# Fitting a minibinder to an OmpA family protein

The surface this binder covers, on an OmpA family protein from Croceimicrobium, brings together two helical stretches, a loop and part of a sheet, with oily side chains lying among charged ones. The binder, an 88-residue helical minibinder, meets it mainly through its fourth and fifth helices.

Target sequence: MLVFFEFDSHRIQTLEAQRLFEWLDDNGNRNAQLYVLEAHADNTGPTEYNDALKLKRAETVKDFLMRQGISGRKIVIRPESEIQEQTKPDFLYRRVRIILQ

Starting binder: SREEIKALLGDPKAILEELAKALEKNPDNEAKAKEEIKKIAEKHGLTPEVQKYHLAKLLDKYLEMEGEEAEKIVEILETAISEVAAQQ

Here is the predicted structure of the unmutated complex.
């Protein structure tokens, strides 16, 4: 699942939170052995600032999952490999990907 | 509240079905697919935020699918979501 964010924000917006709630209730997604959170950035600012923003976004998603009863031991934040040429609109890179294992 | 959010979403089953059909009818014609998406949004009175909600839900679905058609639909959805996001 892809969790999208607004420019320069790590807050999960109300409708995005609803979409994440529904995703957790669907297809046994609450019962995964591992939740890998892969953070992305829109590459529109200084590298250190974007790295901090990526981490804050991933931590916000982790906190959301924990509030929904997912054990923190099952949640791993993995930084994205640095630097791909961004060929798509910036909004698509303002995201955290949740990968189930 | 959950009730207020559900009211904002409209009839999600009908909306998602109409959007999916528009995409699947036009996998090779992005402009036409986006035109149909706009018509569906207008028909259901969807705000940009609610449009993004439904389009993102479809994007998650098609990202799990294999095949050339699914890949084309993903590209259309990515463009459509980005254009809606830019209106805000």
């Amino acid at each position: 699942m892809l969790v999208f964010f607004e420019f320069d924000s790590h807050r999960i917006q109300t409708l995005e939170a609803q979409r994440l709630f529904e995703w957790l209730d669907d297809n046994g997604n609450r019962n995964a052995q591992l939740y890998v959170l892969e953070a992305h950035a829109d590459n529109t600012g200084p590298t250190e600032y974007n790295d901090a923003l990526k981490l804050k976004r991933a931590e916000t998603v982790k906190d959301f999952l924990m509030r929904q009863g997912i054990s923190g031991r099952k949640i791993v934040i993995r930084p994205e490999s640095e630097i791909q040429e961004q060929t798509k609109p910036d909004f698509l890179y303002r995201r955290v990907r949740i990968i189930l294992q | 509240s959950r009730e207020e959010i559900k009211a904002l979403l409209g009839d999600p089953k009908a909306i998602l079905e109409e959007l999916a059909k528009a995409l699947e009818k036009n996998p090779d014609n992005e402009a036409k697919a986006k035109e149909e998406i706009k018509k569906i949004a207008e028909k259901h009175g969807l705000t940009p935020e609610v449009q993004k909600y439904h389009l993102a839900k479809l994007l998650d679905k098609y990202l799990e699918m294999e095949g050339e058609e699914a890949e084309k639909i993903v590209e259309i959805l990515e463009t459509a979501i980005s254009e809606v996001a830019a209106q805000q």

Each candidate is made from the best design so far and compared with it. However plausible they seem, all structures and binding effects here are computed, not measured.

## The helical contacts and the start of the target chain

The binder's E49 rests against target L15, while its E78 lies against target K88 and L92 and forms a salt bridge with K88. Is a candidate with E49K and E78D worse at binding than the starting design?

Yes, it is predicted to be far worse. It has no reliable modelled placement on the target, so there are no contacts to interpret, and this pair alone cannot show which edit is responsible.

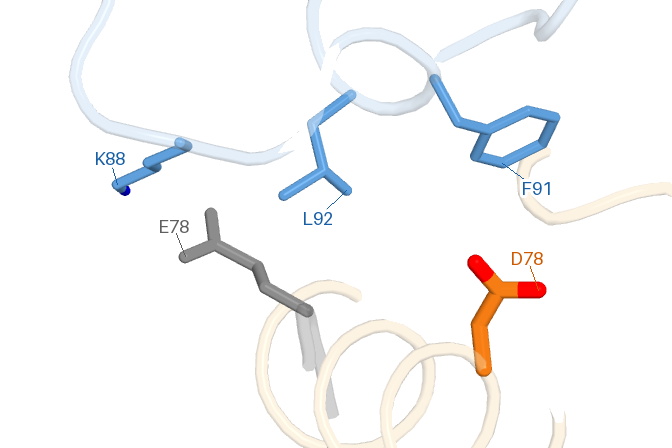
E78D laid onto the earlier pose, with the old side chain gray, the new one orange, and target K88, F91 and L92 blue. The close-ups each come from a single predicted structure, whose polar contacts are dashed; the text follows the consensus of the predictions, so the two can differ.

Is there reason to worry about E78D alone, which shortens the binder's partner for target K88 by one carbon?

Yes, binding is predicted to worsen greatly. D78 touches target L92 and hydrogen bonds to its backbone, while K88 pairs with binder E75 instead, and binder A85 loses target F91. Aspartate keeps the charge but probably lacks the reach to preserve the original arrangement.

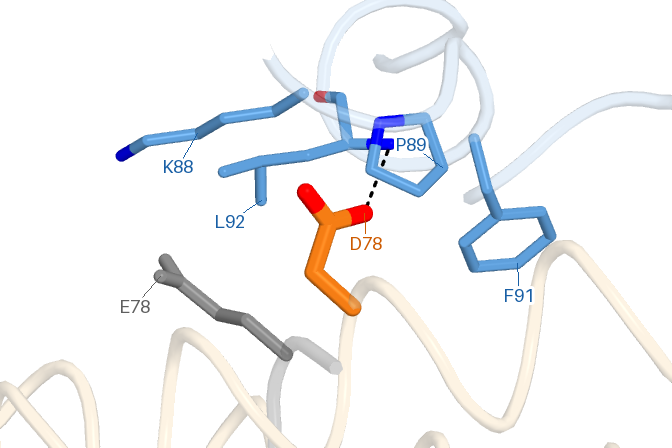
E78D beside target K88, P89, F91 and L92.

In the binder's first helix, I5 leans on target T14 and Q18. Would I5E make binding worse or better?

Worse, by prediction. E5 only grazes those residues, and a new salt bridge between binder R2 and target D25 does not make up the difference. The branched hydrocarbon of isoleucine likely covers this patch better than a water-loving carboxylate.

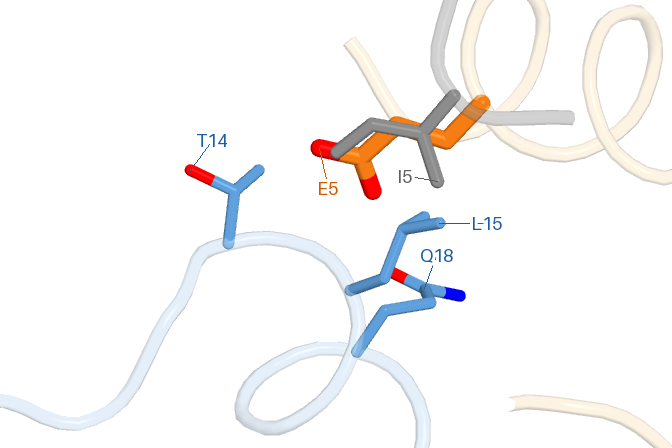
I5E beside target T14, L15 and Q18.

On the fourth helix, binder D60 touches target M1, hydrogen bonds to the backbone of L2 and forms a salt bridge with R19. Is D60Y an improvement or a regression?

A large predicted regression, with no trustworthy bound structure. Tyrosine is bulky and uncharged, so it probably cannot link the target's backbone and arginine as a compact carboxylate does.

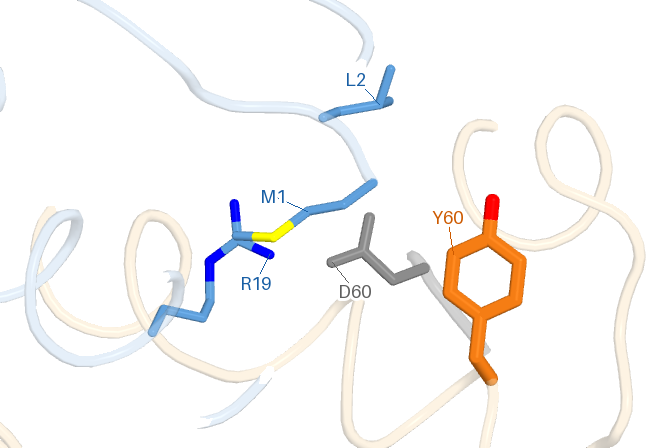
D60Y laid onto the earlier pose, with target M1, L2 and R19.

On the fifth helix, binder E78 meets target K88 and L92, and binder A85 meets target F91. Does combining E78A with A85N enhance binding?

No, it sharply reduces predicted binding. A78 sits against target P89 and L92, while N85 merely brushes target E6, F91 and R94. Binder E75 again takes up target K88, binder K57 gains target R19, and binder I5 loses target T14. Losing the E78 salt bridge may contribute, but the edits are not separated here.

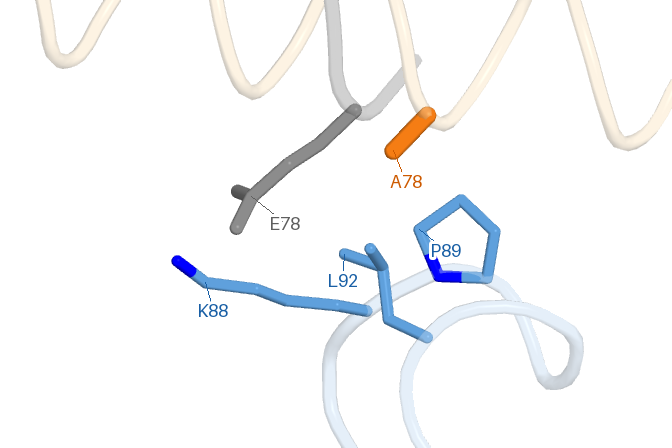
E78A beside target K88, P89 and L92.

## The fourth helix and the target's F91

Binder E49 touches target L15, and binder K52 lies on target F91 while forming a salt bridge with target E6. Would E49Q with K52Q count as an affinity-maturing change?

Yes, predicted affinity rises, and both edits are carried forward. Q49 hardly reaches L15, and Q52 keeps F91 without the salt bridge. The contacts do not explain the gain, and neither glutamine can be credited alone.

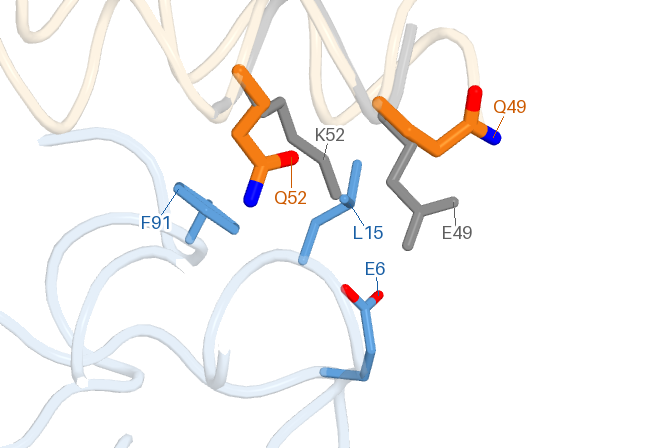
K52Q and E49Q beside target E6, L15 and F91.

Binder Y53 lies across target L15, Q18 and R19 and hydrogen bonds to E22, while binder D60 engages target M1, L2 and R19. Is a candidate with Y53F and D60L worse at binding than the best design so far?

Yes, it is computed to be far worse, and no convincing complex emerges. Phenylalanine drops the hydroxyl and leucine drops the carboxylate. The loss of polar links is a plausible cause, though each edit's share is unknown.

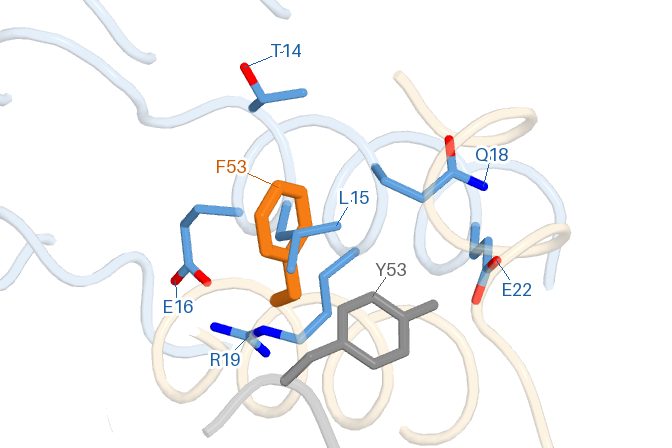
Y53F laid onto the earlier pose, with target residues including L15, Q18, R19 and E22.

Binder A85 touches the ring of target F91. Should A85V be a concern for binding?

No, it seems to leave predicted binding alone. V85 touches the same ring, suggesting that there is room for a slightly larger nonpolar side chain but little to gain from it. Alanine stays.

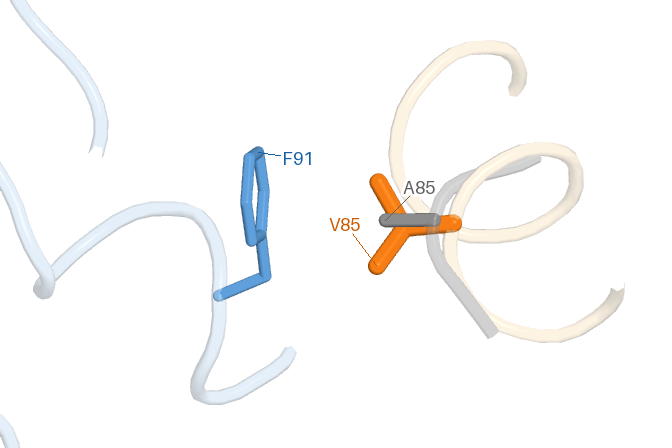
A85V beside target F91.

Would Y53E, replacing the binder ring that covers target L15, Q18 and R19 and hydrogen bonds to E22, make binding worse or better?

Much worse, in the prediction, and the binder's placement becomes uncertain. Glutamate probably fails to replace the ring's broad surface, and it may also bring a negative charge uncomfortably near target E22.

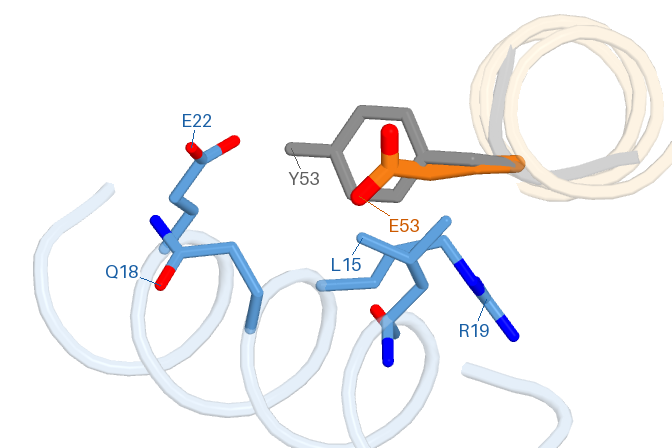
Y53E laid onto the earlier pose, with target L15, Q18, R19 and E22.

Binder E64 is on the fourth helix but has no lasting contact with the target. Is the charge reversal E64K an improvement or a regression?

Neither; it is predicted to perform on par and is not kept. K64 also finds no regular partner, although binder K57 now touches target R19. Charge at this position seems to matter little, presumably because it lies outside the contact surface.

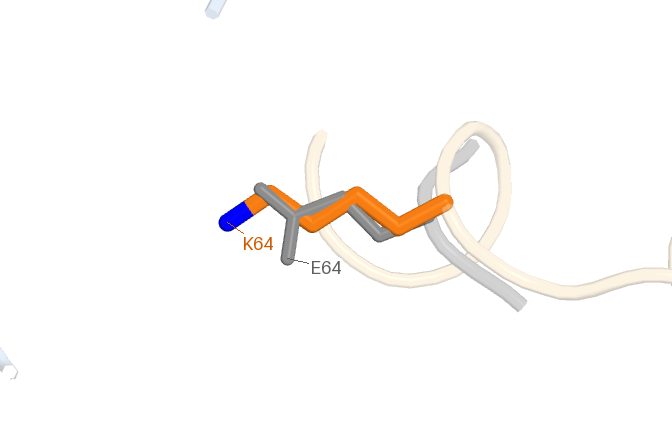
E64K, with no target residue near enough to draw.

## Around the target's L2, R19 and P89

Binder D60 links target M1, L2 and R19, and one helical turn along, binder L63 also rests on L2. Does D60Q with L63F enhance binding?

No, modelled binding falls steeply, leaving no dependable pose. Glutamine can hydrogen bond but cannot form a salt bridge, and phenylalanine adds bulk nearby. Either edit, or both, could be responsible.

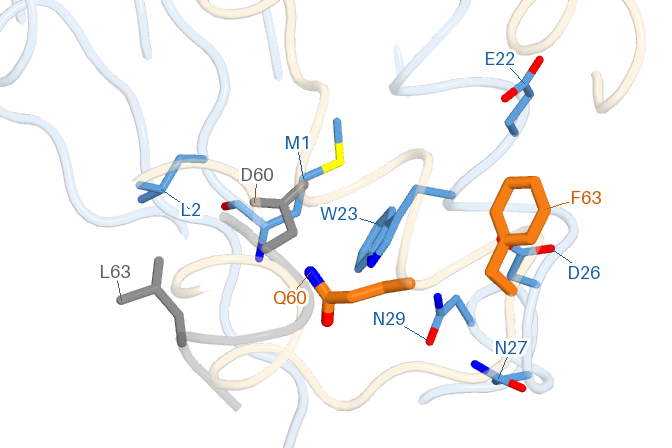
D60Q and L63F laid onto the earlier pose, with target residues including M1, L2, E22 and W23.

With Q49 and Q52 in place, binder D60 still holds target M1, L2 and R19. Would D60Y mature affinity in this setting?

No, it again erodes predicted affinity severely, without a credible bound arrangement. The two glutamines apparently do nothing to relieve the dependence on this aspartate.

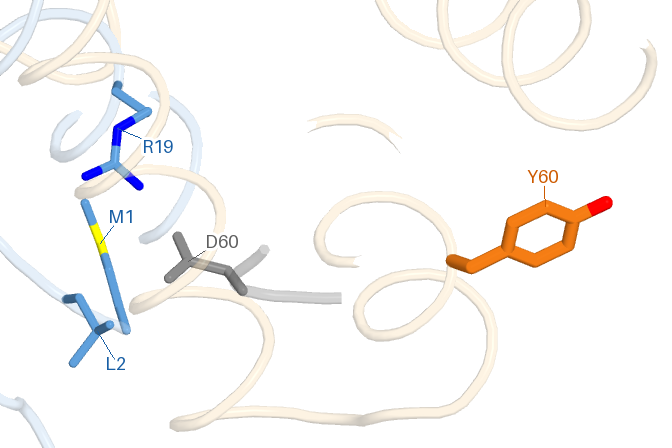
D60Y laid onto the earlier pose, near target M1, L2 and R19.

Binder K57, on the fourth helix, forms a salt bridge with target E22. Is the K57Q candidate worse at binding than the best design so far?

No, it is predicted to be better, and K57Q is carried forward. Q57 lies against target R19 and hydrogen bonds to it, and the backbone of binder A56 gains a hydrogen bond to the same arginine. Holding R19 more fully seems to be worth more than the lost charge pair.

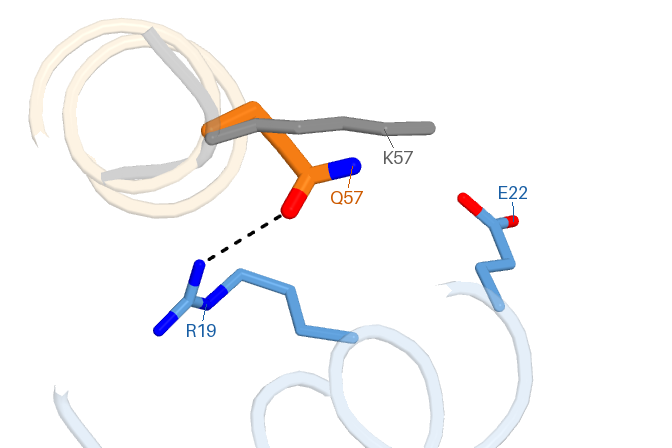
K57Q beside target R19 and E22.

On the fifth helix, binder I81 presses on target F91 and binder S82 on target P89. Is there cause to worry about I81V with S82W?

Yes, binding is expected to be far worse. V81 scarcely reaches F91, while W82 still meets P89. The shorter valine may leave the ring poorly covered, or tryptophan may be too bulky; the pair cannot distinguish these explanations.

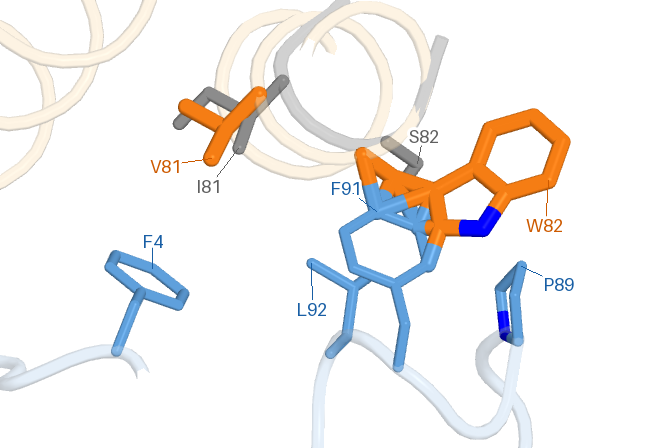
S82W and I81V beside target F4, P89, F91 and L92.

Would D60E, lengthening the binder acid that touches target M1 and joins the L2 backbone to R19, make binding worse or better?

Far worse, as computed, with no well-defined position on the target. Since the charge is unchanged, geometry is the likely problem: one extra carbon may keep the carboxylate from meeting backbone and arginine at once.

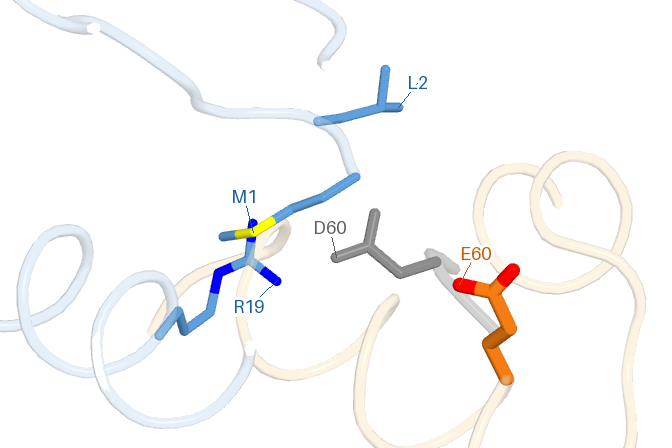
D60E laid onto the earlier pose, with target M1, L2 and R19.

## The target's strands and the K88 loop

Binder L63 makes a nonpolar contact with target L2. Is L63Q an improvement or a regression?

A predicted improvement, and the edit is carried forward. Q63 gives up L2 and hydrogen bonds to target R97, on another strand. Its amide oxygen suits an arginine's hydrogen bond donors, and this link probably outweighs the lost leucine contact.

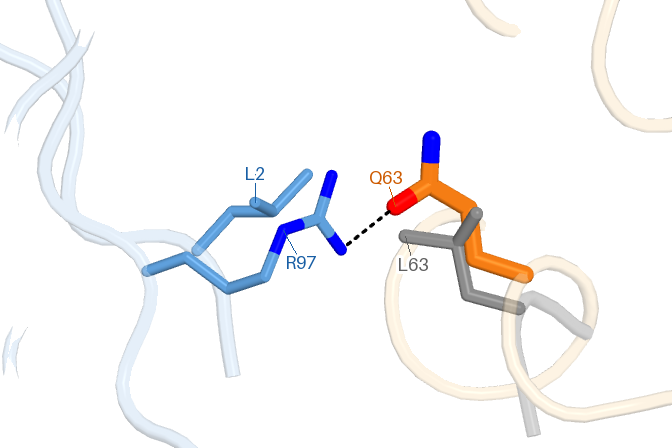
L63Q beside target L2 and R97.

Binder A56, on the fourth helix, sits against target F4 and R19. Does A56L enhance binding?

No, predicted binding is essentially unaltered, so alanine stays. L56 meets the same two residues, while binder Q52 loses target F91. The larger side chain appears to fit, with any benefit perhaps offset by that loss.

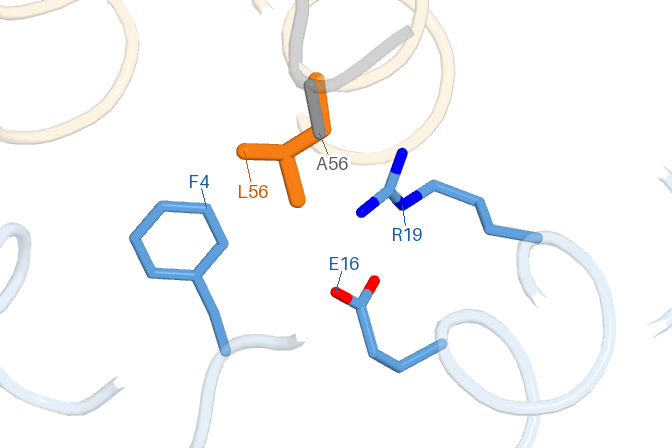
A56L beside target F4, E16 and R19.

Binder E78 lies along target K88 and L92, pairing its charge with the lysine. Would E78R be an affinity-maturing change?

No, it erodes predicted affinity heavily. R78 finds no stable contact, and the binder shifts. Its Y53 loses target Q18 and R19, and its A56 loses R19. Binder L9 now meets target L15 and binder Q49 hydrogen bonds to target E6, but binder D11 lands near the like-charged target E22. Losing the salt bridge, perhaps with added repulsion from K88, likely unsettles the whole interface.

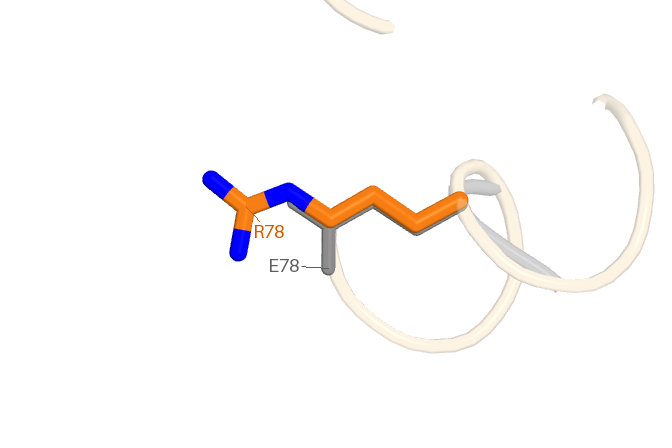
E78R with the old binder laid onto the new pose, and no target residue near enough to draw.

## The interface as a whole

The best design overall carries E49Q, K52Q, K57Q and L63Q. It is predicted to bind far better than the start, and its interface is modelled with confidence.

Final binder: SREEIKALLGDPKAILEELAKALEKNPDNEAKAKEEIKKIAEKHGLTPQVQQYHLAQLLDKYQEMEGEEAEKIVEILETAISEVAAQQ

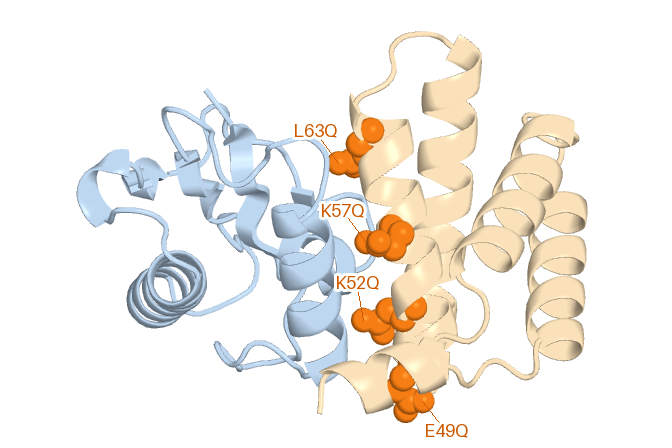
The final complex, with the target pale blue, the binder pale orange, and side chains that differ from the start as orange spheres.

The predictions favor two acids of particular lengths: aspartate at binder position 60, joining the target's L2 backbone to R19, and glutamate at 78, reaching target K88. They also favor keeping binder Y53 across target L15, Q18 and R19, and binder I5 against target T14 and Q18. Binder L59 covers target L2 and F4, and binder I81 and S82 meet target F91 and P89, though L59 is untested and the other two are tested only together.

Around these contacts, the predictions favor neutral glutamine: at binder 57 for target R19, at 63 for target R97, and at 49 and 52 as a pair. Larger nonpolar side chains at binder 56 or 85 and a charge reversal at 64 bring no computed gain. The edits they warn against are putting an acid at 5 or 53, combining I81V with S82W, and replacing D60 or E78, even with the other acidic residue.